# An antibody interface on a DUF4304 protein

The target was a DUF4304 domain-containing protein from Chloroflexota, possibly one domain of a longer chain.

Target sequence: MPKPKLTPEVKLQADAIVARFNVEQLRGQSWAHYVTNYRGAHLYLGHQRGGRFWPICRLTYTGDMNRWEFAIYKYSDEAYDPDEWFFTGAEEVDGTIEGAMRAGLKAYPP

Starting antibody Fv: VH: DVQLVESGGGLVQPGGSRKLSCSASGFTLSSYDTHWVRQAPEKGLEWVAYINDYGGRTYYADTVKGRFTISRDDPKNTLFLQMTSLRSEDTAMYYCVRVQVLSPFEIDYFWGQGTTLTVSS VL: DIVMTQATSSVPVTPGESVSISCRSSKSLVREFGFTLLYWFLQRPGQSPQLLIYRLSDRYSGVPDRFSGSGSGTAFTLTISRLEAEDVGVYYCMQILDPPRTFGAGTKLELK

Predicted starting complex, target first:
């Protein structure tokens, strides 16, 4: 089967989800708002602080907006680790972008 | 005080085996990623192996894969490096290293004093 | 494995001068949208290595501001301004982008 693509339409939907989450769940905490970056089939969620992107997690598109694959950024290794599930907030990961964002807030509180 | 104390080095014949120990005090070893790093005069510093803080996930440098095994005895707060099929190029000072992440802005590498392994006929 | 190259093995130095140490990597050390994963360690005579700089330019806690790191994705420089006698030793660059972590061969600073 062909690999799922992160089309401009999927990116727009993902950006809208992130923007809504920031406004609804992180109101008044602009330093904690997520930013998005895209490369290949990956969505990178993190914070923009001091002119630098501070990684939180990476999501991999599977063709389904409710079945994103998740990898936490493990700062001890400075790498995304799709096999690391022993972190505070792992229970929030449910295949959605919102679930990943909740997991990130628990794993790396602002 | 935090300490890492390596032991078990010494002189070994090529093809031999040796088990290095790293005793930790002042902290719980299983709460951190821990590594073995070696330093040879002609090769400088070389990362050898690591074991993660929560599981049995391990990584090895290609130069030692299949010959060295990193392990941990949590009740004894001790890290090990089991070495087999030793070669002269394994001659080095061996350090254990704790990597601690206090926050994304604060990463610490704490090194032991080292133990010397000499592989020579 | 990523090869880290420190072409200069030794530099004679005088306290008070500024000195730069170079390091190159065989591939870019930039994590996707994130940090440049280049670390610097100092090993003083008779001591274990100690962290000086992480993520290209961030000083480890307690490291004086006379130490600064800079560079691009494959070419890196550690600069020591107003060098002090205690700054002598061997300086290693290390990459943490891809396991295993790999080091340069080291650059020794020694008093003239």
């Amino acid at each position: 089967m062909p690999k799922p693509k992160l089309t401009p339409e999927v990116k727009l939907q993902a950006d809208a989800i992130v923007a809504r989450f920031n406004v609804e769940q992180l109101r008044g905490q602009s330093w904690a708002h997520y930013v998005t970056n895209y490369r290949g089939a990956h969505l990178y969620l993190g914070h923009q602080r001091g002119g630098r992107f501070w990684p939180i997690c990476r999501l991999t598109y599977t063709g389904d907006m409710n079945r994103w694959e998740f990898a936490i950024y493990k700062y001890s290794d400075e790498a995304y680790d799709p096999d690391e599930w022993f972190f505070t907030g792992a229970e929030e990961v449910d295949g959605t972008i919102e679930g990943a964002m909740r997991a990130g807030l628990k794993a790396y509180p602002p | 005080d935090v300490q890492l104390v390596e032991s078990g080095g010494g002189l070994v014949q090529p093809g031999g085996s040796r088990k290095l120990s790293c005793s930790a005090s002042g902290f719980t070893l299983s709460s951190y990623d821990t590594h073995w790093v070696r330093q040879a005069p002609e090769k400088g510093l070389e990362w050898v192996a690591y074991i993660n803080d929560y599981g049995g996930r391990t990584y090895y440098a290609d130069t030692v894969k299949g010959r060295f095994t990193i392990s941990r005895d949590d009740p004894k707060n001790t890290l090990f490096l089991q070495m087999t099929s030793l070669r002269s190029e394994d001659t080095a000072m061996y350090y254990c290293v704790r990597v601690q992440v206090l926050s994304p802005f604060e990463i610490d590498y704490f090194w032991g004093q080292g133990t010397t392994l000499t592989v020579s006929s | 494995d990523i090869v880290m190259t420190q072409a200069t093995s030794s530099v004679p130095v005088t306290p008070g001068e500024s000195v730069s140490i170079s390091c190159r990597s065989s591939k870019s050390l930039v994590r996707e949208f994130g940090f440049t994963l280049l670390y610097w360690f100092l090993q003083r005579p008779g001591q274990s290595p100690q962290l000086l700089i992480y993520r290209l330019s961030d000083r480890y806690s307690g490291v004086p501001d006379r130490f600064s790191g800079s560079g691009s994705g494959t070419a890196f420089t550690l600069t020591i301004s107003r060098l002090e006698a205690e700054d002598v030793g061997v300086y290693y660059c290390m990459q943490i982008l891809d396991p295993p972590r790999t080091f340069g061969a080291g650059t020794k600073l020694e008093l003239k």

The site combined strands rich in aromatic residues and arginines, including R39, Y44, R52, F53 and W54, with a largely acidic stretch from Y73 to F86. Numbering is sequential along each chain, and antibody residues are marked VH or VL; unmarked residues are the target's. All structures and outcomes were computed predictions of the interface, not measurements. Each round was compared with the parent, the best design up to that point.

## CDR-L1 and CDR-H2

Round 1 changed F to N at position 35 of VL and ranked about level with the parent, which was kept. In CDR-L1, the phenyl ring had rested against R52, W54, P55 and Y75, whereas the small amide hydrogen-bonded to R52. That bond, with new VH contacts elsewhere, may have offset the lost packing.

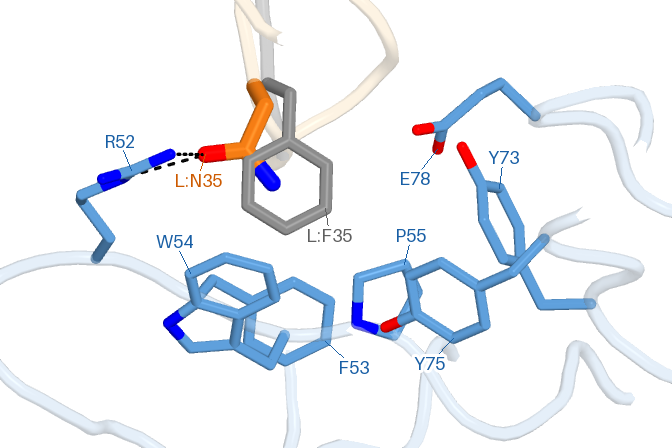
VL F to N at position 35 near target R52, W54 and Y75, with the old side chain gray, the new one orange and target residues blue. Here and below, any dashes link polar atoms that lie close in one sampled model; a bond that most other predictions lack is treated as absent in the text.

Round 2 combined F to W at position 35 and R to S at position 55, both in VL, and ranked far worse. The complex could not be modelled with confidence. Tryptophan added bulk beside W54, while serine removed a CDR-L2 arginine that had lain against Y75 and formed a salt bridge with E78. Either could have been responsible.

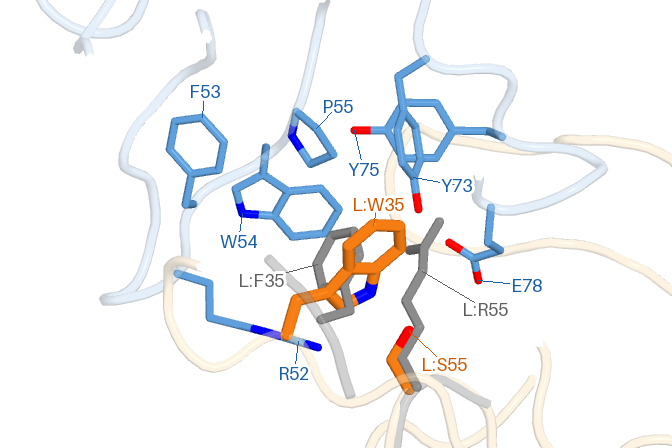
VL F to W at position 35 and R to S at position 55, laid onto the parent's pose near target W54, Y75 and E78.

In round 3, N to K at position 52 of VH ranked better and was carried forward. This CDR-H2 asparagine had only grazed K74 and E84, but lysine formed a salt bridge with D77. Its positive charge probably suited the acidic loop enough to outweigh losses that included the salt bridge between VH D33 and K74.

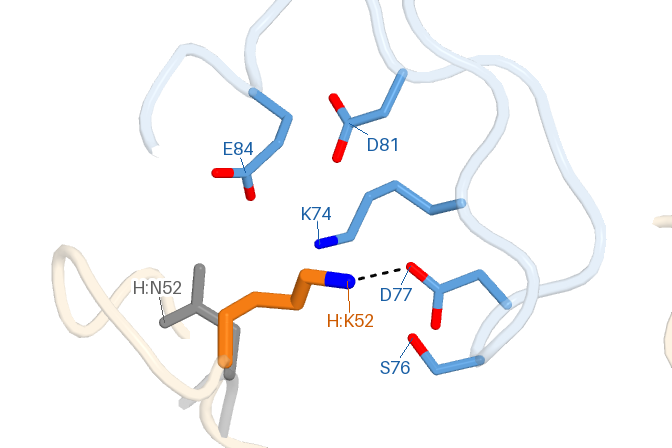
VH N to K at position 52 near target K74, D77 and E84.

The round 4 substitution, F to S at position 33 of VL, ranked worse. The ring had spread across N37, Y38, R39, Y44 and F53, while serine reached only F53 and P55. A small hydroxyl side chain apparently could not cover this broad surface.

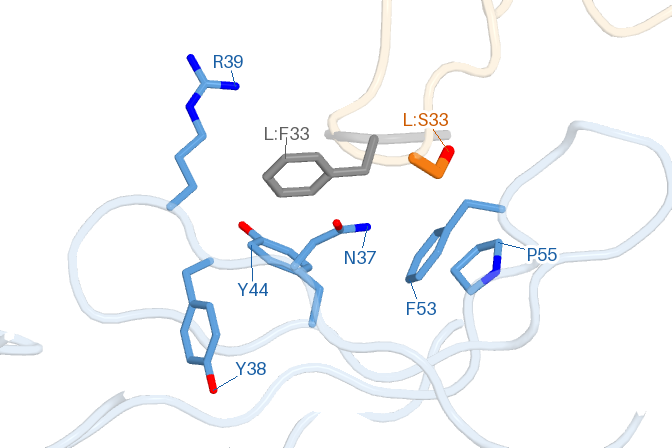
VL F to S at position 33 near target R39, Y44 and F53.

With R to F at position 31 of VL, round 5 ranked far worse and yielded no reliable placement of the antibody. Arginine had lain along Y73, A79 and Y80 and hydrogen-bonded to the E78 backbone. Phenylalanine offered nonpolar surface but no side-chain donor, a plausible reason for the result.

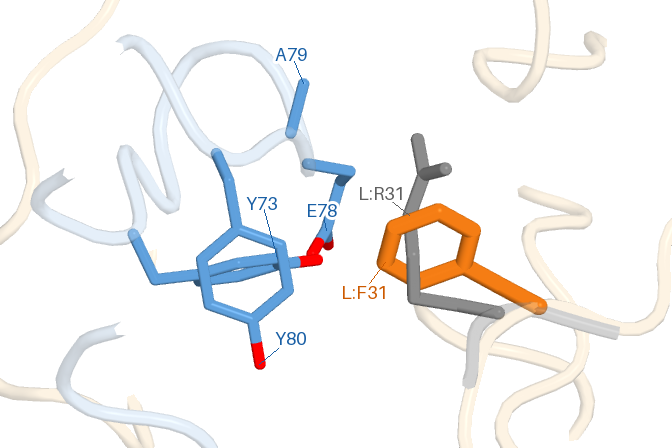
VL R to F at position 31 near target Y73, E78 and Y80.

## Around R52 and W54

Round 6 paired G to S at position 55 of VH with F to N at position 35 of VL, and ranked better, becoming the parent. Serine brushed E84, where glycine had made no stable contact. Asparagine again exchanged ring packing for a hydrogen bond to R52, and VL R55 gained contact with W54. Since the asparagine had been neutral on an earlier parent and the serine was never tried alone, the gain belonged to the pair.

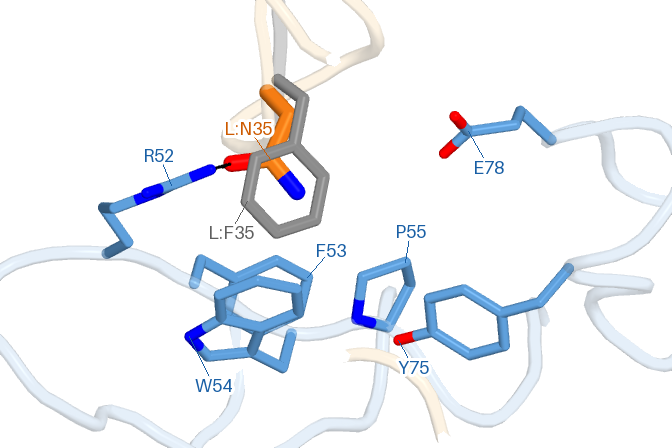
VL F to N at position 35 near target R52 and W54.

Round 7, with F to I at position 105 of VH and G to T at position 34 of VL, ranked about the same and was not adopted. In CDR-H3, isoleucine kept the ring's contact with W54 but lost R49. Threonine, where glycine had scarcely reached F53, hydrogen-bonded to that residue's backbone and nestled against F53 and P55. Loss and gain may have cancelled.

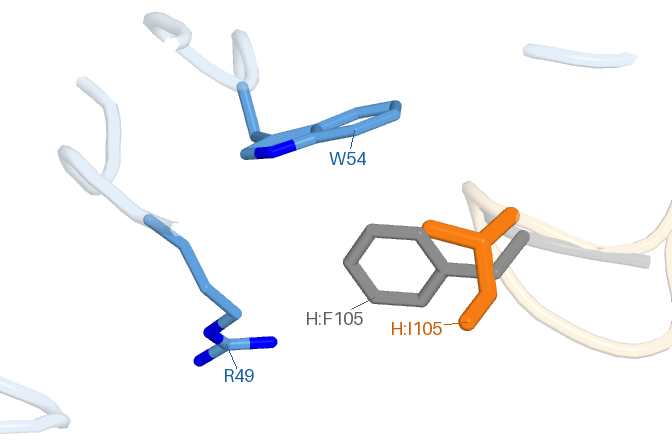
VH F to I at position 105 near target R49 and W54.

Round 8 introduced F to L at position 105 of VH and R to T at position 55 of VL, and ranked far worse. Leucine also kept W54 and lost R49. The short, neutral threonine gave up arginine's salt bridge with E78 and its packing against W54 and Y75. That looked the larger loss, although the substitutions were not separated.

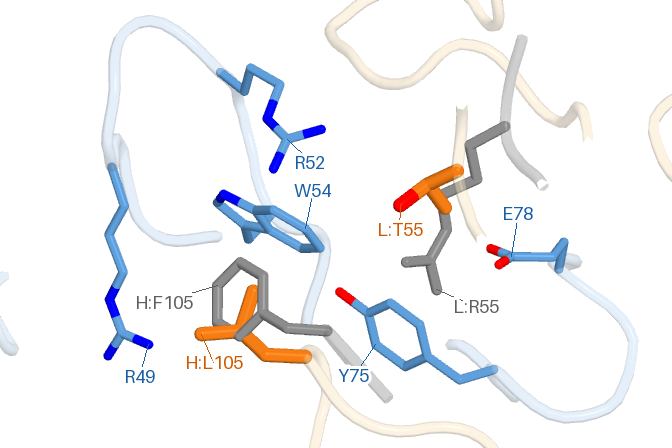
VL R to T at position 55 and VH F to L at position 105 near target R49, W54 and E78.

## The acidic loop and its flanks

In round 9, R to V at position 31 and R to L at position 101, both in VL, ranked far worse, leaving the binding mode uncertain. VL R31 had bonded to the E78 backbone, and VL R101, in CDR-L3, to the S76 backbone and the D77 carboxylate. Neither hydrocarbon side chain could supply such bonds or complement the loop's charge.

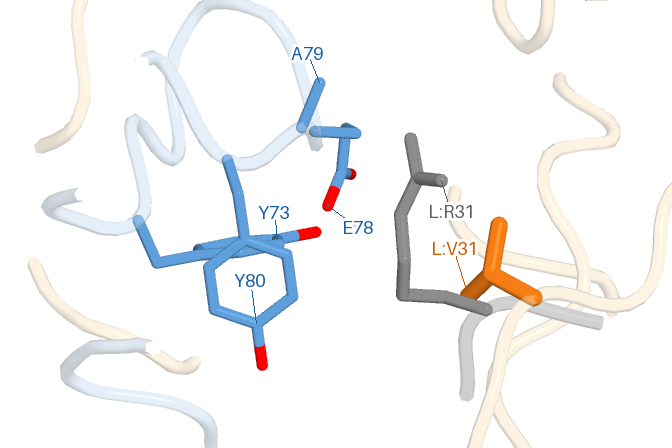
VL R to V at position 31 near target Y73, E78 and A79.

Y to D at position 109 of VH ranked far worse in round 10. Neither residue touched the target consistently, so direct contacts did not explain the result. Nearby, VH V99 and VH V101 lost their packing against S76, although the latter gained a backbone hydrogen bond to it. The tyrosine may have supported the shape of CDR-H3.

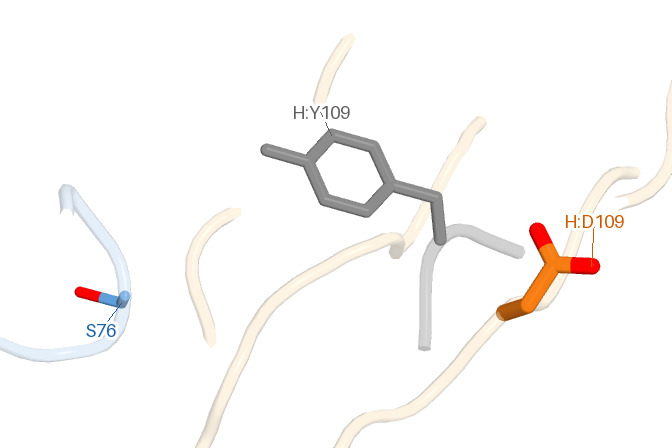
VH Y to D at position 109, shown with target S76.

Round 11 made two VH substitutions, D to E at position 33 and F to L at position 105, and ranked worse. In CDR-H1, glutamate preserved the hydrogen bond to S76 but also the like-charge proximity to D77. Leucine again lost R49. A longer acid or the missing ring could have accounted for the decline, despite a new salt bridge from VH K52 to D81.

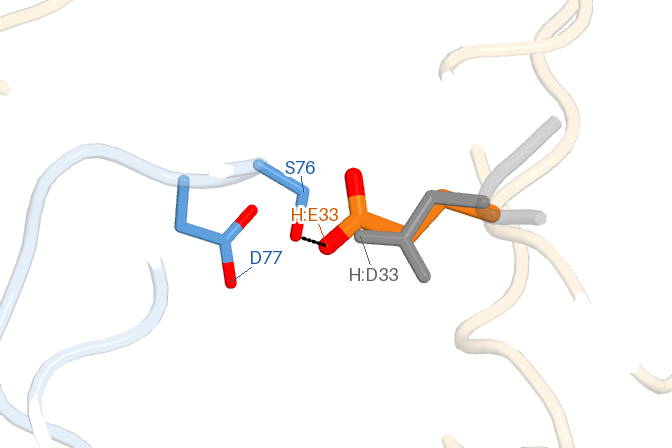
VH D to E at position 33 near target S76 and D77.

Round 12 changed D to N at position 58 of VL and ranked far worse. This CDR-L2 aspartate had formed a salt bridge with R52, which asparagine hardly reached. Because the two side chains are nearly the same size, charge was the likely difference.

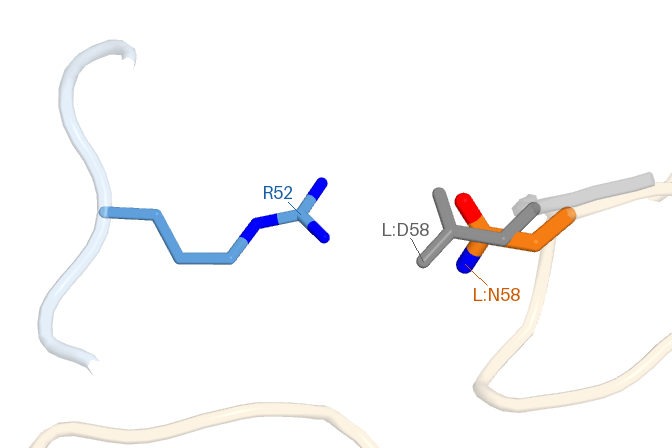
VL D to N at position 58 near target R52.

In round 13, K to N at position 52 and V to T at position 101, both in VH, ranked worse. Asparagine traded the D77 salt bridge for a hydrogen bond to E84. Threonine stayed against Y75 but replaced valine's packing on S76 with a bond to its backbone. The decline was consistent with round 3, though threonine may have contributed.

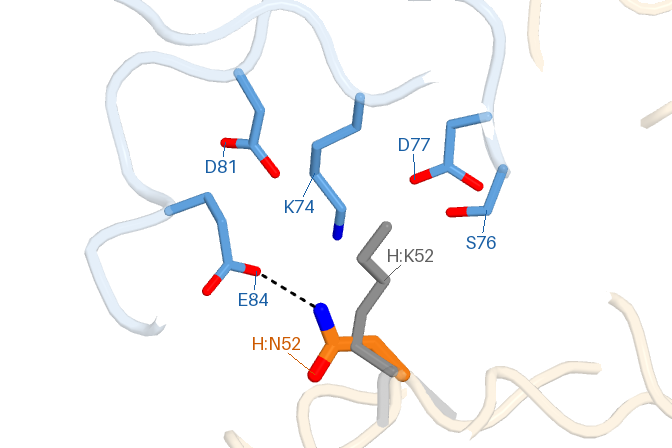
VH K to N at position 52 near target D77 and E84.

Round 14 brought F to M at position 33 and R to K at position 101, both in VL, and ranked far worse. Methionine retained N37, R39 and Y44 and bonded to Y80 through its backbone, but lost Y38 and F53. Lysine kept the charge yet only skimmed S76 and D77, to which arginine had bonded. A flat ring and a forked guanidinium group may each have supplied geometry that the conservative replacements lacked.

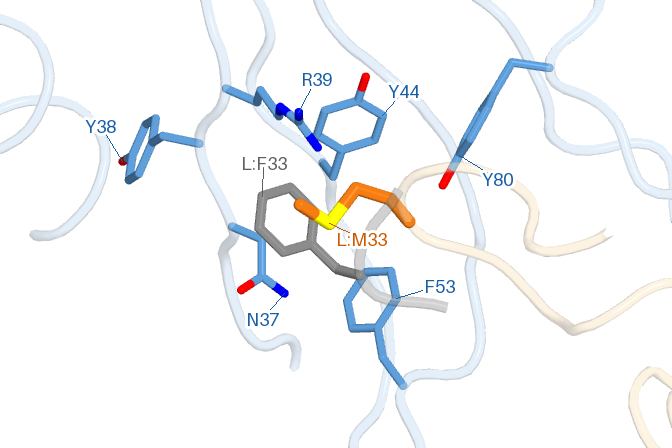
VL F to M at position 33 near target Y38, F53 and Y80.

Round 15 joined K to S at position 52 of VH with N to I at position 35 of VL, and ranked far worse. Serine lost the D77 salt bridge, and isoleucine exchanged the R52 hydrogen bond for contact with P55. VL R31 and VL F33 also lost some packing, suggesting a wider disturbance of CDR-L1.

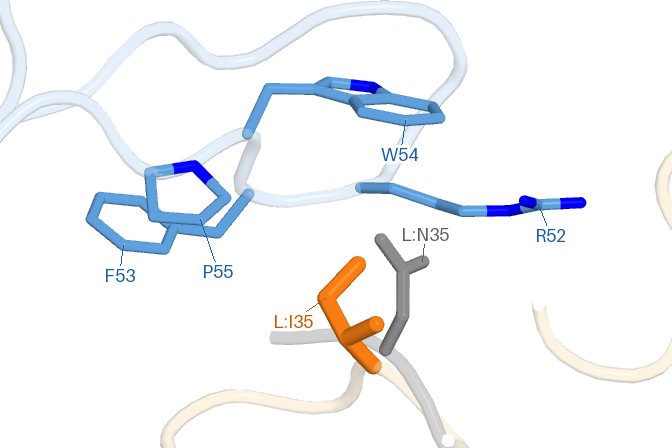
VL N to I at position 35 near target R52 and P55.

## CDR-H3 and CDR-L3

Round 16 changed P to I at position 104 and F to Y at position 105, both in VH, and ranked better, so both were carried forward. Isoleucine kept proline's contacts with W54 and Y75 and also reached Y108. Tyrosine preserved the ring's packing against R49 and W54. Fuller coverage of this aromatic patch was a plausible explanation, but neither substitution was tested alone.

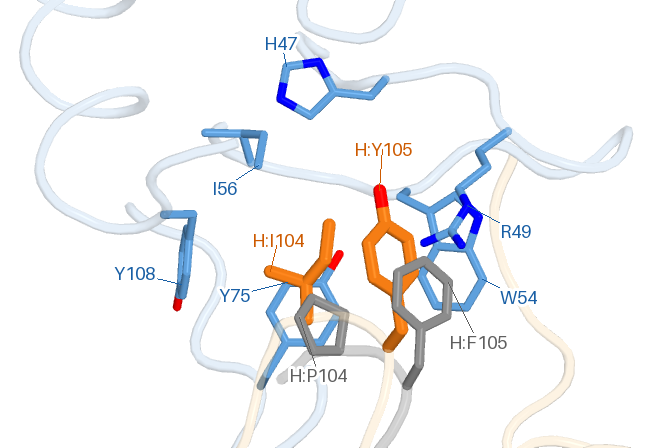
VH P to I at position 104 and F to Y at position 105 near target R49, W54, Y75 and Y108.

In round 17, V to T at position 101 of VH and R to F at position 101 of VL ranked worse. Threonine matched valine's contacts with Y75 and S76. Phenylalanine lost arginine's bond to the S76 backbone and made only glancing contact with D77, making it the more visible suspect, though not a proven one.

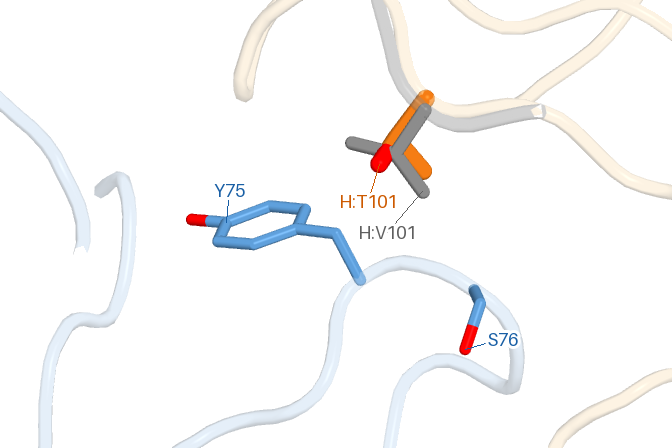
VH V to T at position 101 near target Y75 and S76.

## What the target wants

The best design came from round 16 and ranked far better than the start, with a confidently predicted interface. It carried VH K52, VH S55, VH I104, VH Y105 and VL N35.

Final sequence: VH: DVQLVESGGGLVQPGGSRKLSCSASGFTLSSYDTHWVRQAPEKGLEWVAYIKDYSGRTYYADTVKGRFTISRDDPKNTLFLQMTSLRSEDTAMYYCVRVQVLSIYEIDYFWGQGTTLTVSS VL: DIVMTQATSSVPVTPGESVSISCRSSKSLVREFGNTLLYWFLQRPGQSPQLLIYRLSDRYSGVPDRFSGSGSGTAFTLTISRLEAEDVGVYYCMQILDPPRTFGAGTKLELK

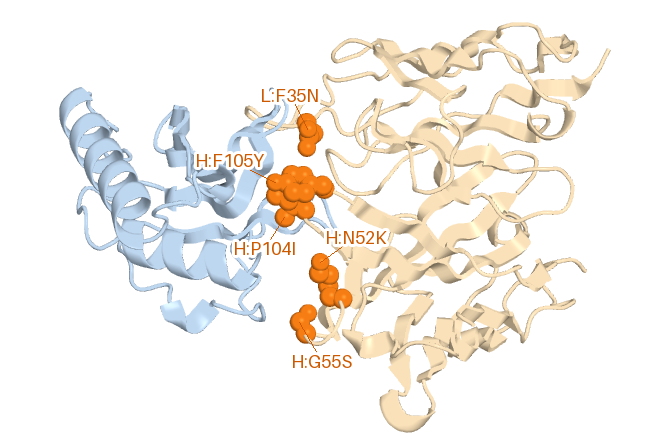
The final complex, with the target pale blue, the antibody pale orange and side chains differing from the start as orange spheres.

The predictions favored complementary charges: lysine at VH 52 facing D77, and aspartate at VL 58 facing R52. They favored arginine at VL 31 for the E78 backbone and, on evidence from paired substitutions only, at VL 55 for the E78 carboxylate and VL 101 for the S76 backbone.

On the aromatic surfaces, they favored phenylalanine at VL 33, and a branched hydrophobic residue at VH 104 together with an aromatic ring at VH 105. VL 35 accommodated a small amide bonding to R52, retained alongside serine at VH 55. The changes to avoid, by these predictions, were removing the paired charges, replacing the VL arginines, shrinking VL F33, and exchanging VH Y109 for an acid, even though that tyrosine made no lasting contact with the target.